Changing a minibinder against a Treponema pyridoxamine 5'-phosphate oxidase family protein

The target is a pyridoxamine 5'-phosphate oxidase family protein from Treponema.

Target sequence: MSKLLDSIKKTGVFFVATADGNEPHVRPFGAVEEIDGKIYLVTGNKKAVFRQFIANPKIEFAGIYEDGSWIRVSGRVRRTDDIKLKEKYLELRPTLQKIYKADDGIFEVFELVEPVGYIYSGTNVTKIEG

Starting binder sequence: MKTLKEELEEILELLEANEDNPKKIVKEILKMFDRLIDAFFEEYPEEVGDDSEIGEIFEDLLNLYFQFTDNGATKRGMKVVKDIVEDFLDLID

Backbone model:
Amino acid sequence: MSKLLDSIKKTGVFFVATADGNEPHVRPFGAVEEIDGKIYLVTGNKKAVFRQFIANPKIEFAGIYEDGSWIRVSGRVRRTDDIKLKEKYLELRPTLQKIYKADDGIFEVFELVEPVGYIYSGTNVTKIEG
Amino acid sequence: MKTLKEELEEILELLEANEDNPKKIVKEILKMFDRLIDAFFEEYPEEVGDDSEIGEIFEDLLNLYFQFTDNGATKRGMKVVKDIVEDFLDLID
């Protein structure tokens, strides 16, 4: 698992920010995966977050660690169009199979492109690259 | 088959009973979520993947559940899930 993804998940709880024009939106975001060295996010194409990803691909993760230090990760999402990737994702996350099928026309997989992370601890800032 | 409300109440009881022992309950939470997802599909099939209030709170809870499976249950994460479950119960009550 990449150092970046591991750092996000170690928060124990993290959120993803998106934009709807000038309106920010934030929600918890799960089932983030690393496949063949790339980080992916998933959603259904009937959700507002899907439309937000398409309209403005810039996103940011934020989470706080148990010790009060915290992380931000910024990047862009890029929609994939790869049925074999969707199949692999559902194999790795069987619970998603209750919700999606690879060929249902609803399940969407987005690559996180050019992610950059920063961890803040007191006055210290540590850069983490994807 | 338990109702969605009954499954949410059981998750809440488990979380309340184990506030100091988050790692102890991870496997049980996973089992309860399988049942919760099935109950949600049964009772609110048109809300699945929808931006409705019920659809969104279910998806928030499911996303937090996935975060539990990835990093284990932390005290902070467990408290956030508990708060969402309480809000979900209030919404469907």
């Amino acid at each position: 698992m990449s150092k970046l993804l591991d750092s996000i998940k170690k928060t124990g709880v993290f959120f993803v920010a998106t934009a709807d024009g000038n309106e920010p939106h934030v929600r918890p975001f799960g089932a983030v995966e690393e496949i063949d060295g790339k980080i992916y996010l998933v959603t259904g194409n009937k959700k507002a977050v899907f439309r937000q990803f398409i309209a403005n691909p810039k996103i940011e993760f934020a989470g706080i660690y148990e010790d009060g230090s915290w992380i931000r990760v910024s990047g862009r999402v890029r929609r994939t169009d790869d049925i074999k990737l969707k199949e692999k994702y559902l194999e790795l996350r069987p619970t998603l199979q209750k919700i999606y099928k690879a060929d249902d026309g609803i399940f969407e997989v987005f690559e996180l492109v050019e992610p950059v992370g920063y961890i803040y601890s007191g006055t210290n800032v540590t850069k983490i690259e994807g | 088959m338990k109702t969605l409300k009954e499954e949410l109440e059981e998750i809440l009881e488990l979380l309340e009973a184990n506030e100091d022992n988050p790692k102890k309950i991870v496997k049980e939470i996973l089992k309860m979520f399988d049942r919760l997802i099935d109950a949600f599909f049964e009772e609110y099939p048109e809300e699945v993947g929808d931006d409705s209030e019920i659809g969104e709170i279910f998806e928030d809870l499911l996303n937090l559940y996935f975060q539990f499976t990835d990093n284990g249950a932390t005290k902070r994460g467990m408290k956030v899930v508990k708060d969402i479950v309480e809000d979900f119960l209030d919404l469907i009550d």

Nothing here comes from an assay; the structures and all effects on binding are a model's predictions.

Bottom line on E56Y: far poorer predicted binding than the starting design. The binder's E56, in helix 3, only grazes the target's K47, yet with tyrosine there the model cannot place the binder reliably. Losing a negative charge near that lysine, or adding a bulky ring, could be responsible, but so faint a contact settles neither. E56 stays.

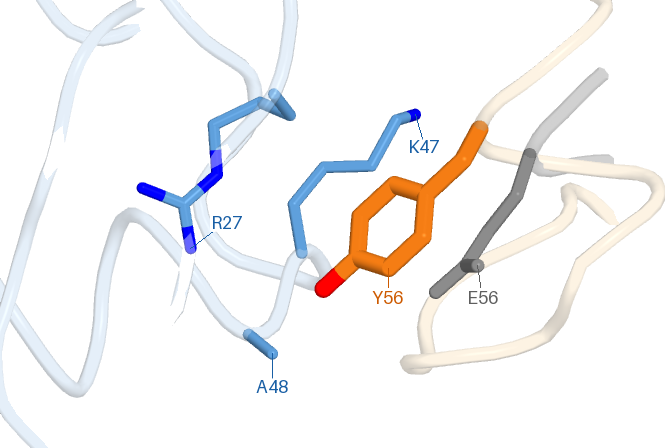
E56Y near target R27, K47 and A48, with the old side chain gray, the new one orange and target residues blue. Here and below, any dashes link polar atoms that lie close in one sampled model; some don't hold up in repeat predictions, and the text doesn't count them.

Assess R76A, and the binder is predicted to outperform the starting design. In helix 4, R76 lies against the target's I64 and hydrogen-bonds to the backbone of target Y65. Alanine gives up both and just brushes target V13, while binder V80 gains contact with target F15. Removing the long side chain may let the helix settle more comfortably. R76A is carried forward.

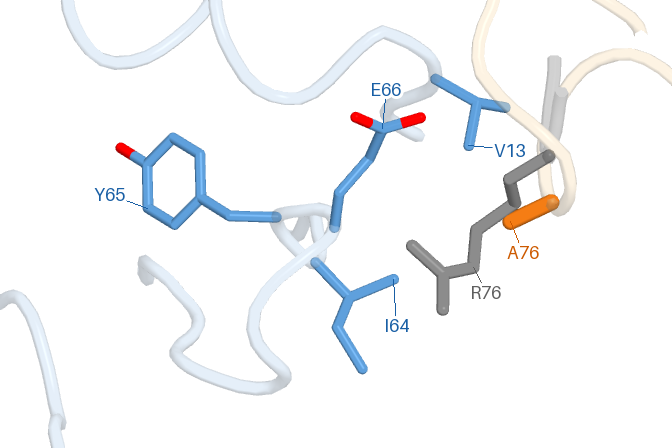
R76A with target V13, I64, Y65 and E66.

Introduce N63W and Q67F and what you get is a steep decline in predicted binding. Both original helix 3 residues hydrogen-bond to the target's backbone, N63 at P28 and G30, and Q67 at F14 and F29. Large aromatic rings cannot reproduce an amide's bonding pattern and probably crowd this surface. The variant has no dependable pose and is dropped.

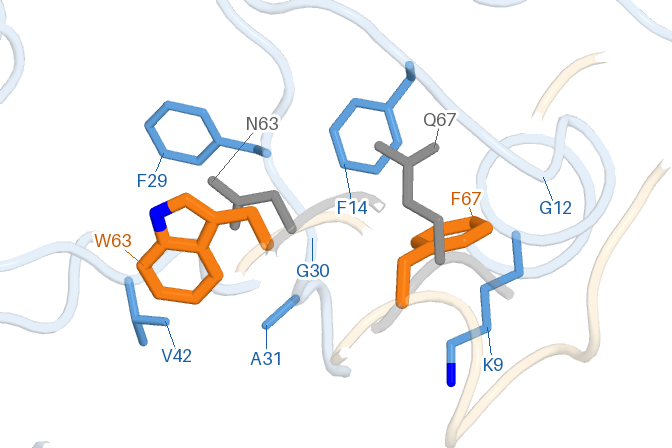
N63W and Q67F with target residues including F14, F29 and G30.

Bottom line on L14F: predicted binding is essentially unaffected. Neither leucine nor phenylalanine at this helix 1 position keeps a contact with the target, which would explain the indifference. The best design so far retains L14.

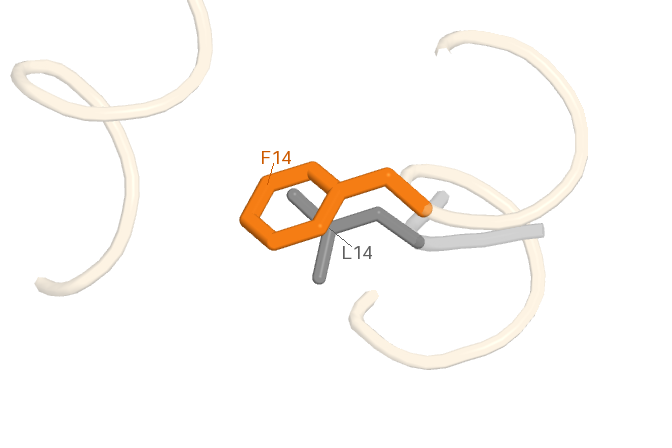
L14F, with no target residue near enough to draw.

Assess D34G with F41Y, and the binder is predicted to fall far below the best design so far. Both sit in helix 2. Position 34 only skims target K98 either way, while the ring at 41 keeps target I99 but loses K98. Several contacts from the binder's following loop also go. Glycine may weaken the helix, or the added hydroxyl may shift the fit. Neither change is kept.

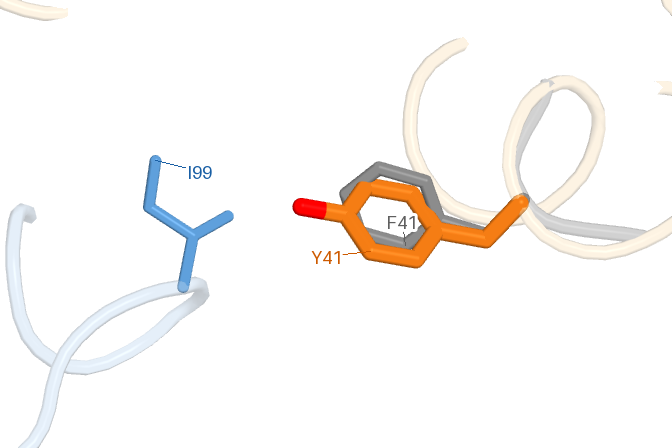
F41Y beside target I99, with the old binder laid onto the new pose.

Introduce D70I and predicted binding drops sharply. D70, in helix 3, forms salt bridges with the target's K9 and R93. Isoleucine offers those positive charges no partner, a likely reason why the model no longer finds a convincing complex. D70 stays.

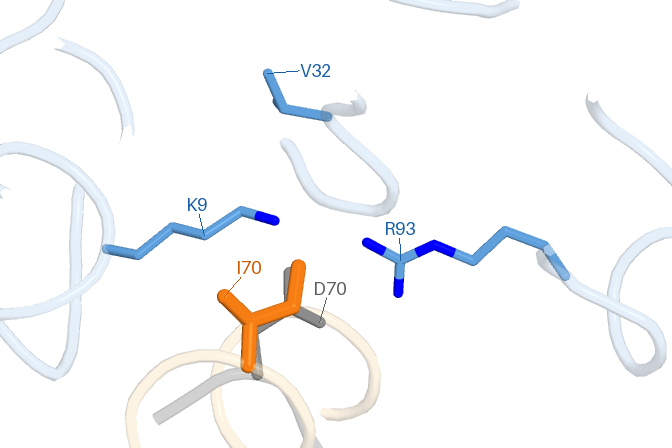
D70I laid onto the earlier design's pose, with target K9, V32 and R93.

Bottom line on E59K with F66R: much poorer predicted binding. In helix 3, E59 pairs with target K47, and F66 rests on target G30, A31, T95 and L96. The changes put a positive charge near a lysine and replace a well-packed ring with another positive charge. Either could account for the uncertain pose, and both are discarded.

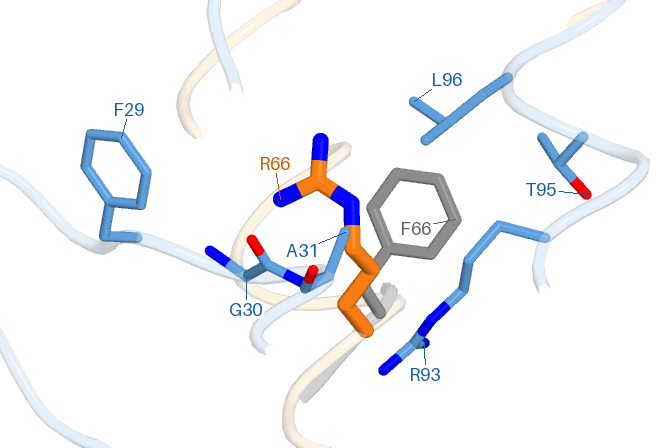
F66R laid onto the earlier design's pose, with target residues including G30, A31, T95 and L96.

Assess K23Y, and the binder is expected to underperform the best design so far by a wide margin. This helix 2 position trades a salt bridge with target E66 for a hydrogen bond. Farther away, binder D50 and D51 lose polar contacts with target K47, and binder V48 leaves target I99. That broader shift may matter more than the local trade. K23Y is dropped.

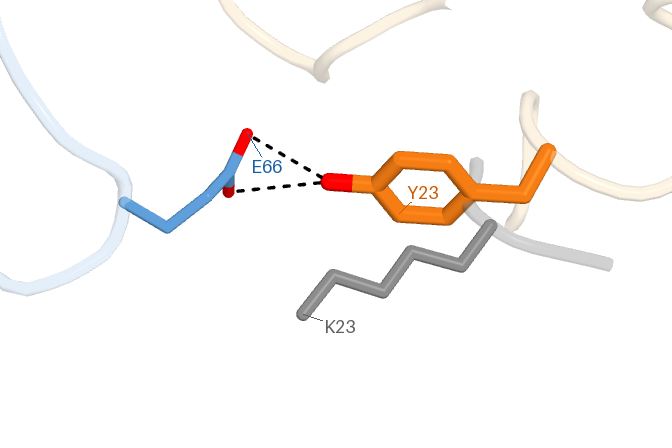
K23Y beside target E66.

Introduce F66L and N71Y, both in helix 3, and you get a decline in predicted binding. Leucine keeps target G30 and T95 but loses A31 and L96, although its backbone gains a hydrogen bond to target R93. Tyrosine still touches target K9, but loses asparagine's bond to that backbone and its contact with K10. Thinner packing at 66 is a plausible cause, though the pair doesn't isolate it. Neither is kept.

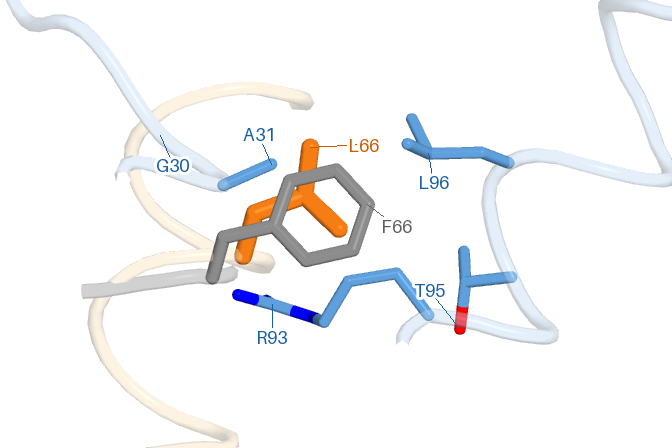
F66L with target G30, A31, R93, T95 and L96.

Bottom line on D51L with E59R: far weaker predicted binding. The binder's loop residue D51 forms salt bridges with target K47 and R51 and hydrogen-bonds to the backbone of A48, and binder E59 also pairs with K47. Removing both acids and adding an arginine probably makes a poor match for this positive patch. No reliable pose emerges, and both acids stay.

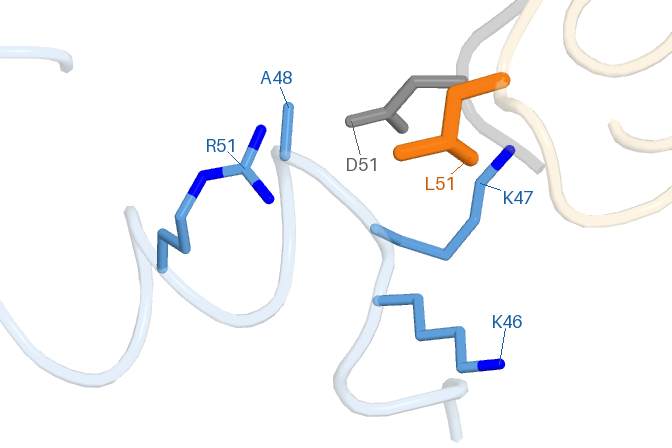
D51L laid onto the earlier design's pose, with target K46, K47, A48 and R51.

Assess G49Y with L64M, and the binder is predicted to outperform the best design so far. The loop glycine hardly reaches target K46 and K47, whereas tyrosine lies against target I99 and bonds to K47 through its own backbone. In helix 3, methionine keeps leucine's contact with target P28 and extends to V13. Both add nonpolar contact, so either could contribute. They join R76A.

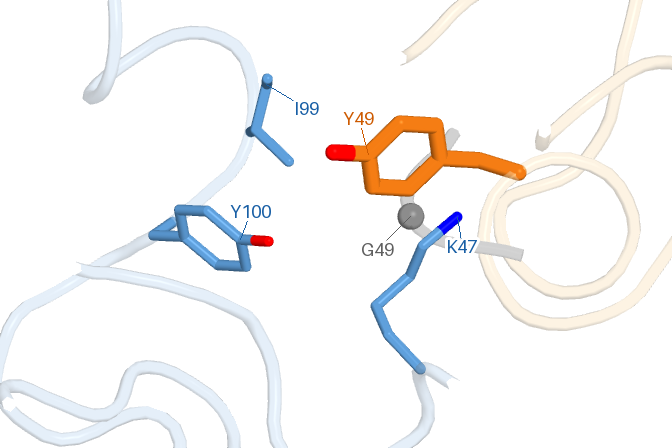
G49Y with target K47, I99 and Y100.

Introduce Y49R and L62Y and you get no real shift in predicted binding. Arginine's long chain runs along target I99, Y100 and I106, perhaps standing in for the ring, and binder V48 takes over the backbone hydrogen bond to target K47. Position 62, in helix 3, touches I99 with either side chain. Neither change is adopted.

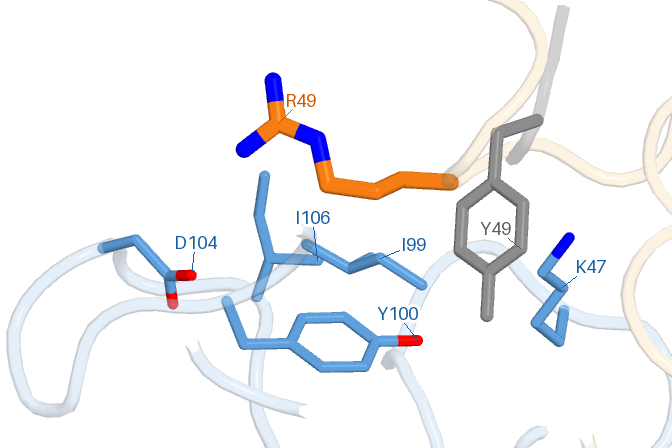
Y49R with target K47, I99, Y100, D104 and I106, the old binder laid onto the new pose.

Bottom line on N71A: predicted binding is about the same. In the best design so far, N71 hydrogen-bonds to the backbone of target T11, while alanine makes only glancing contact with target K9. That bond appears dispensable, or is offset by a new contact between binder T74 and target E66. N71 stays.

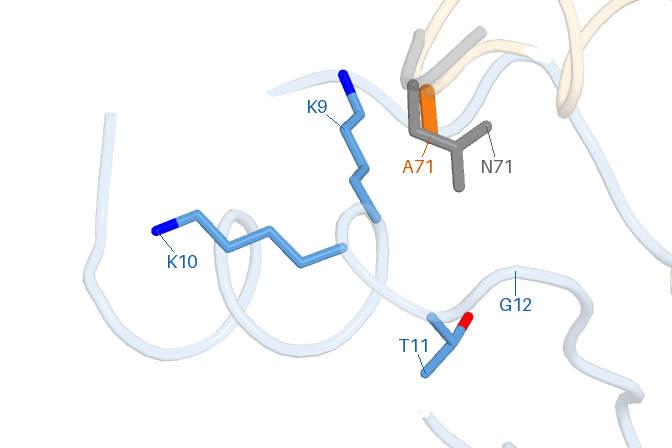
N71A with target K9, K10, T11 and G12.

Assess K23R with V26T, both in helix 2, and the binder is predicted to beat the best design so far. K23 has no lasting target contact in that design, whereas arginine forms a salt bridge with target E66. Position 26 makes no stable contact before or after. The binder's loop also rearranges, with V48 bonding to target K47 and Y49 to the backbone of target I99. The bridge may help, but the gain cannot be assigned to one change. Both are carried forward.

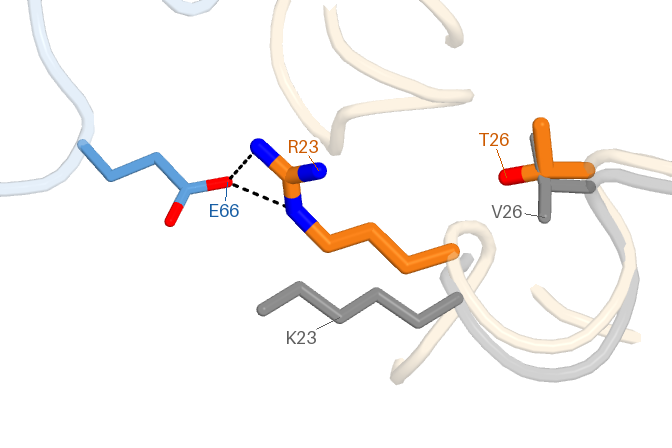
K23R and V26T with target E66.

Introduce K24A and N71E and predicted binding holds about level. Position 24, in helix 2, has no persistent target contact either way. Glutamate at 71 still touches target K10 but loses the hydrogen bonds to the backbone of K10 and T11, again suggesting that they are optional. Neither change is kept.

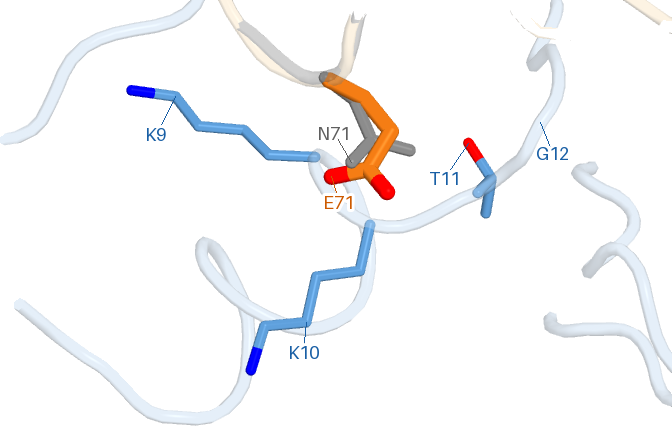
N71E with target K9, K10, T11 and G12.

Bottom line on R23H: little or no effect on predicted binding. Histidine loses the salt bridge to target E66 and forms nothing lasting in its place. The bridge therefore looks nonessential, which cautions against crediting it alone for the gain from K23R with V26T. R23 stays.

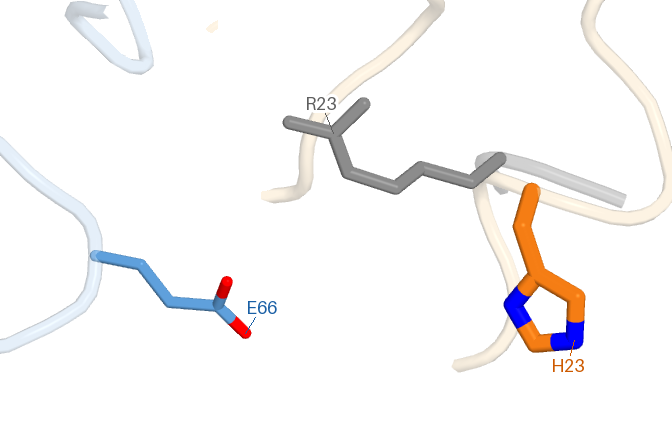
R23H beside target E66.

Assess F41I with Y49G, and the binder is expected to perform like the best design so far. Glycine gives up tyrosine's packing against target I99, Y100 and I106 and its hydrogen bond to the I99 backbone. Meanwhile, isoleucine meets target K98 more fully than phenylalanine does, and binder E56 gains a salt bridge with target K47. These may compensate, or the tyrosine may matter less than its contacts suggest. The variant is set aside.

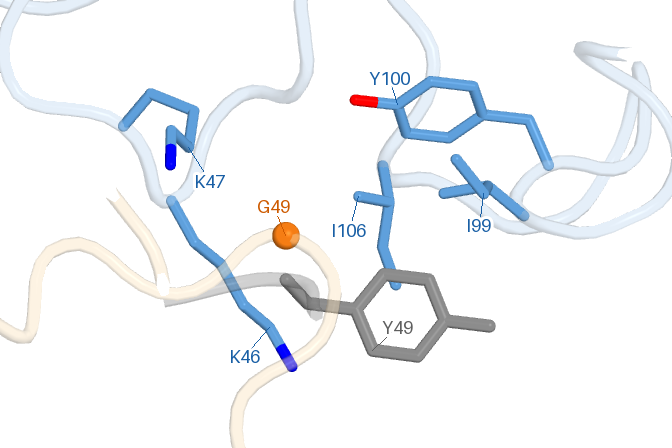
Y49G with target K46, K47, I99, Y100 and I106.

Introduce M64I and you get no appreciable shift in predicted binding. The shorter, branched side chain keeps target P28 but no longer reaches V13, so that extra reach seems unnecessary in this setting. M64 stays.

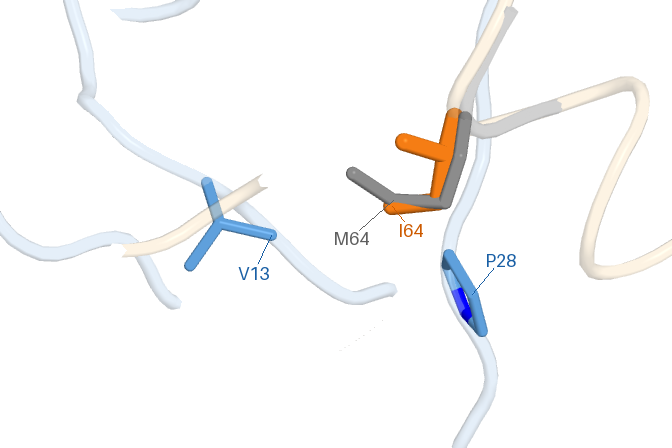
M64I with target V13 and P28.

The best design overall carries K23R, V26T, G49Y, L64M and R76A, and is predicted to bind far better than the start.

Final binder sequence: MKTLKEELEEILELLEANEDNPRKITKEILKMFDRLIDAFFEEYPEEVYDDSEIGEIFEDLLNMYFQFTDNGATKAGMKVVKDIVEDFLDLID

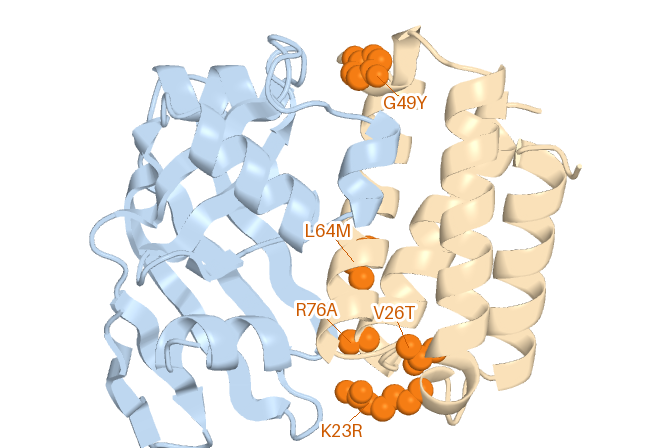
The final complex, with the target pale blue, the binder pale orange and side chains that differ from the start as orange spheres.

For this target, the predictions favor acidic side chains facing its positive patches: binder D70 against target K9 and R93, and binder D51, E56 and E59 around target K47 and R51. The evidence is most direct for D70 and E56, each changed alone. Along helix 3, they also favor amides at 63 and 67 to hydrogen-bond with the target's backbone, and phenylalanine at 66 to cover target G30, A31, T95 and L96, although those lessons come from paired changes. At binder position 76, a small alanine is preferred to arginine.

Other binder positions look more forgiving. Methionine and isoleucine both serve at 64, arginine and histidine at 23, and asparagine and alanine at 71. Tyrosine at 49 covers the target's I99 region, but variants without it can fare about as well.

The predictions argue against replacing the interface acids with nonpolar, aromatic or positive residues, putting large rings at both 63 and 67, placing tyrosine at 23, and combining D34G with F41Y.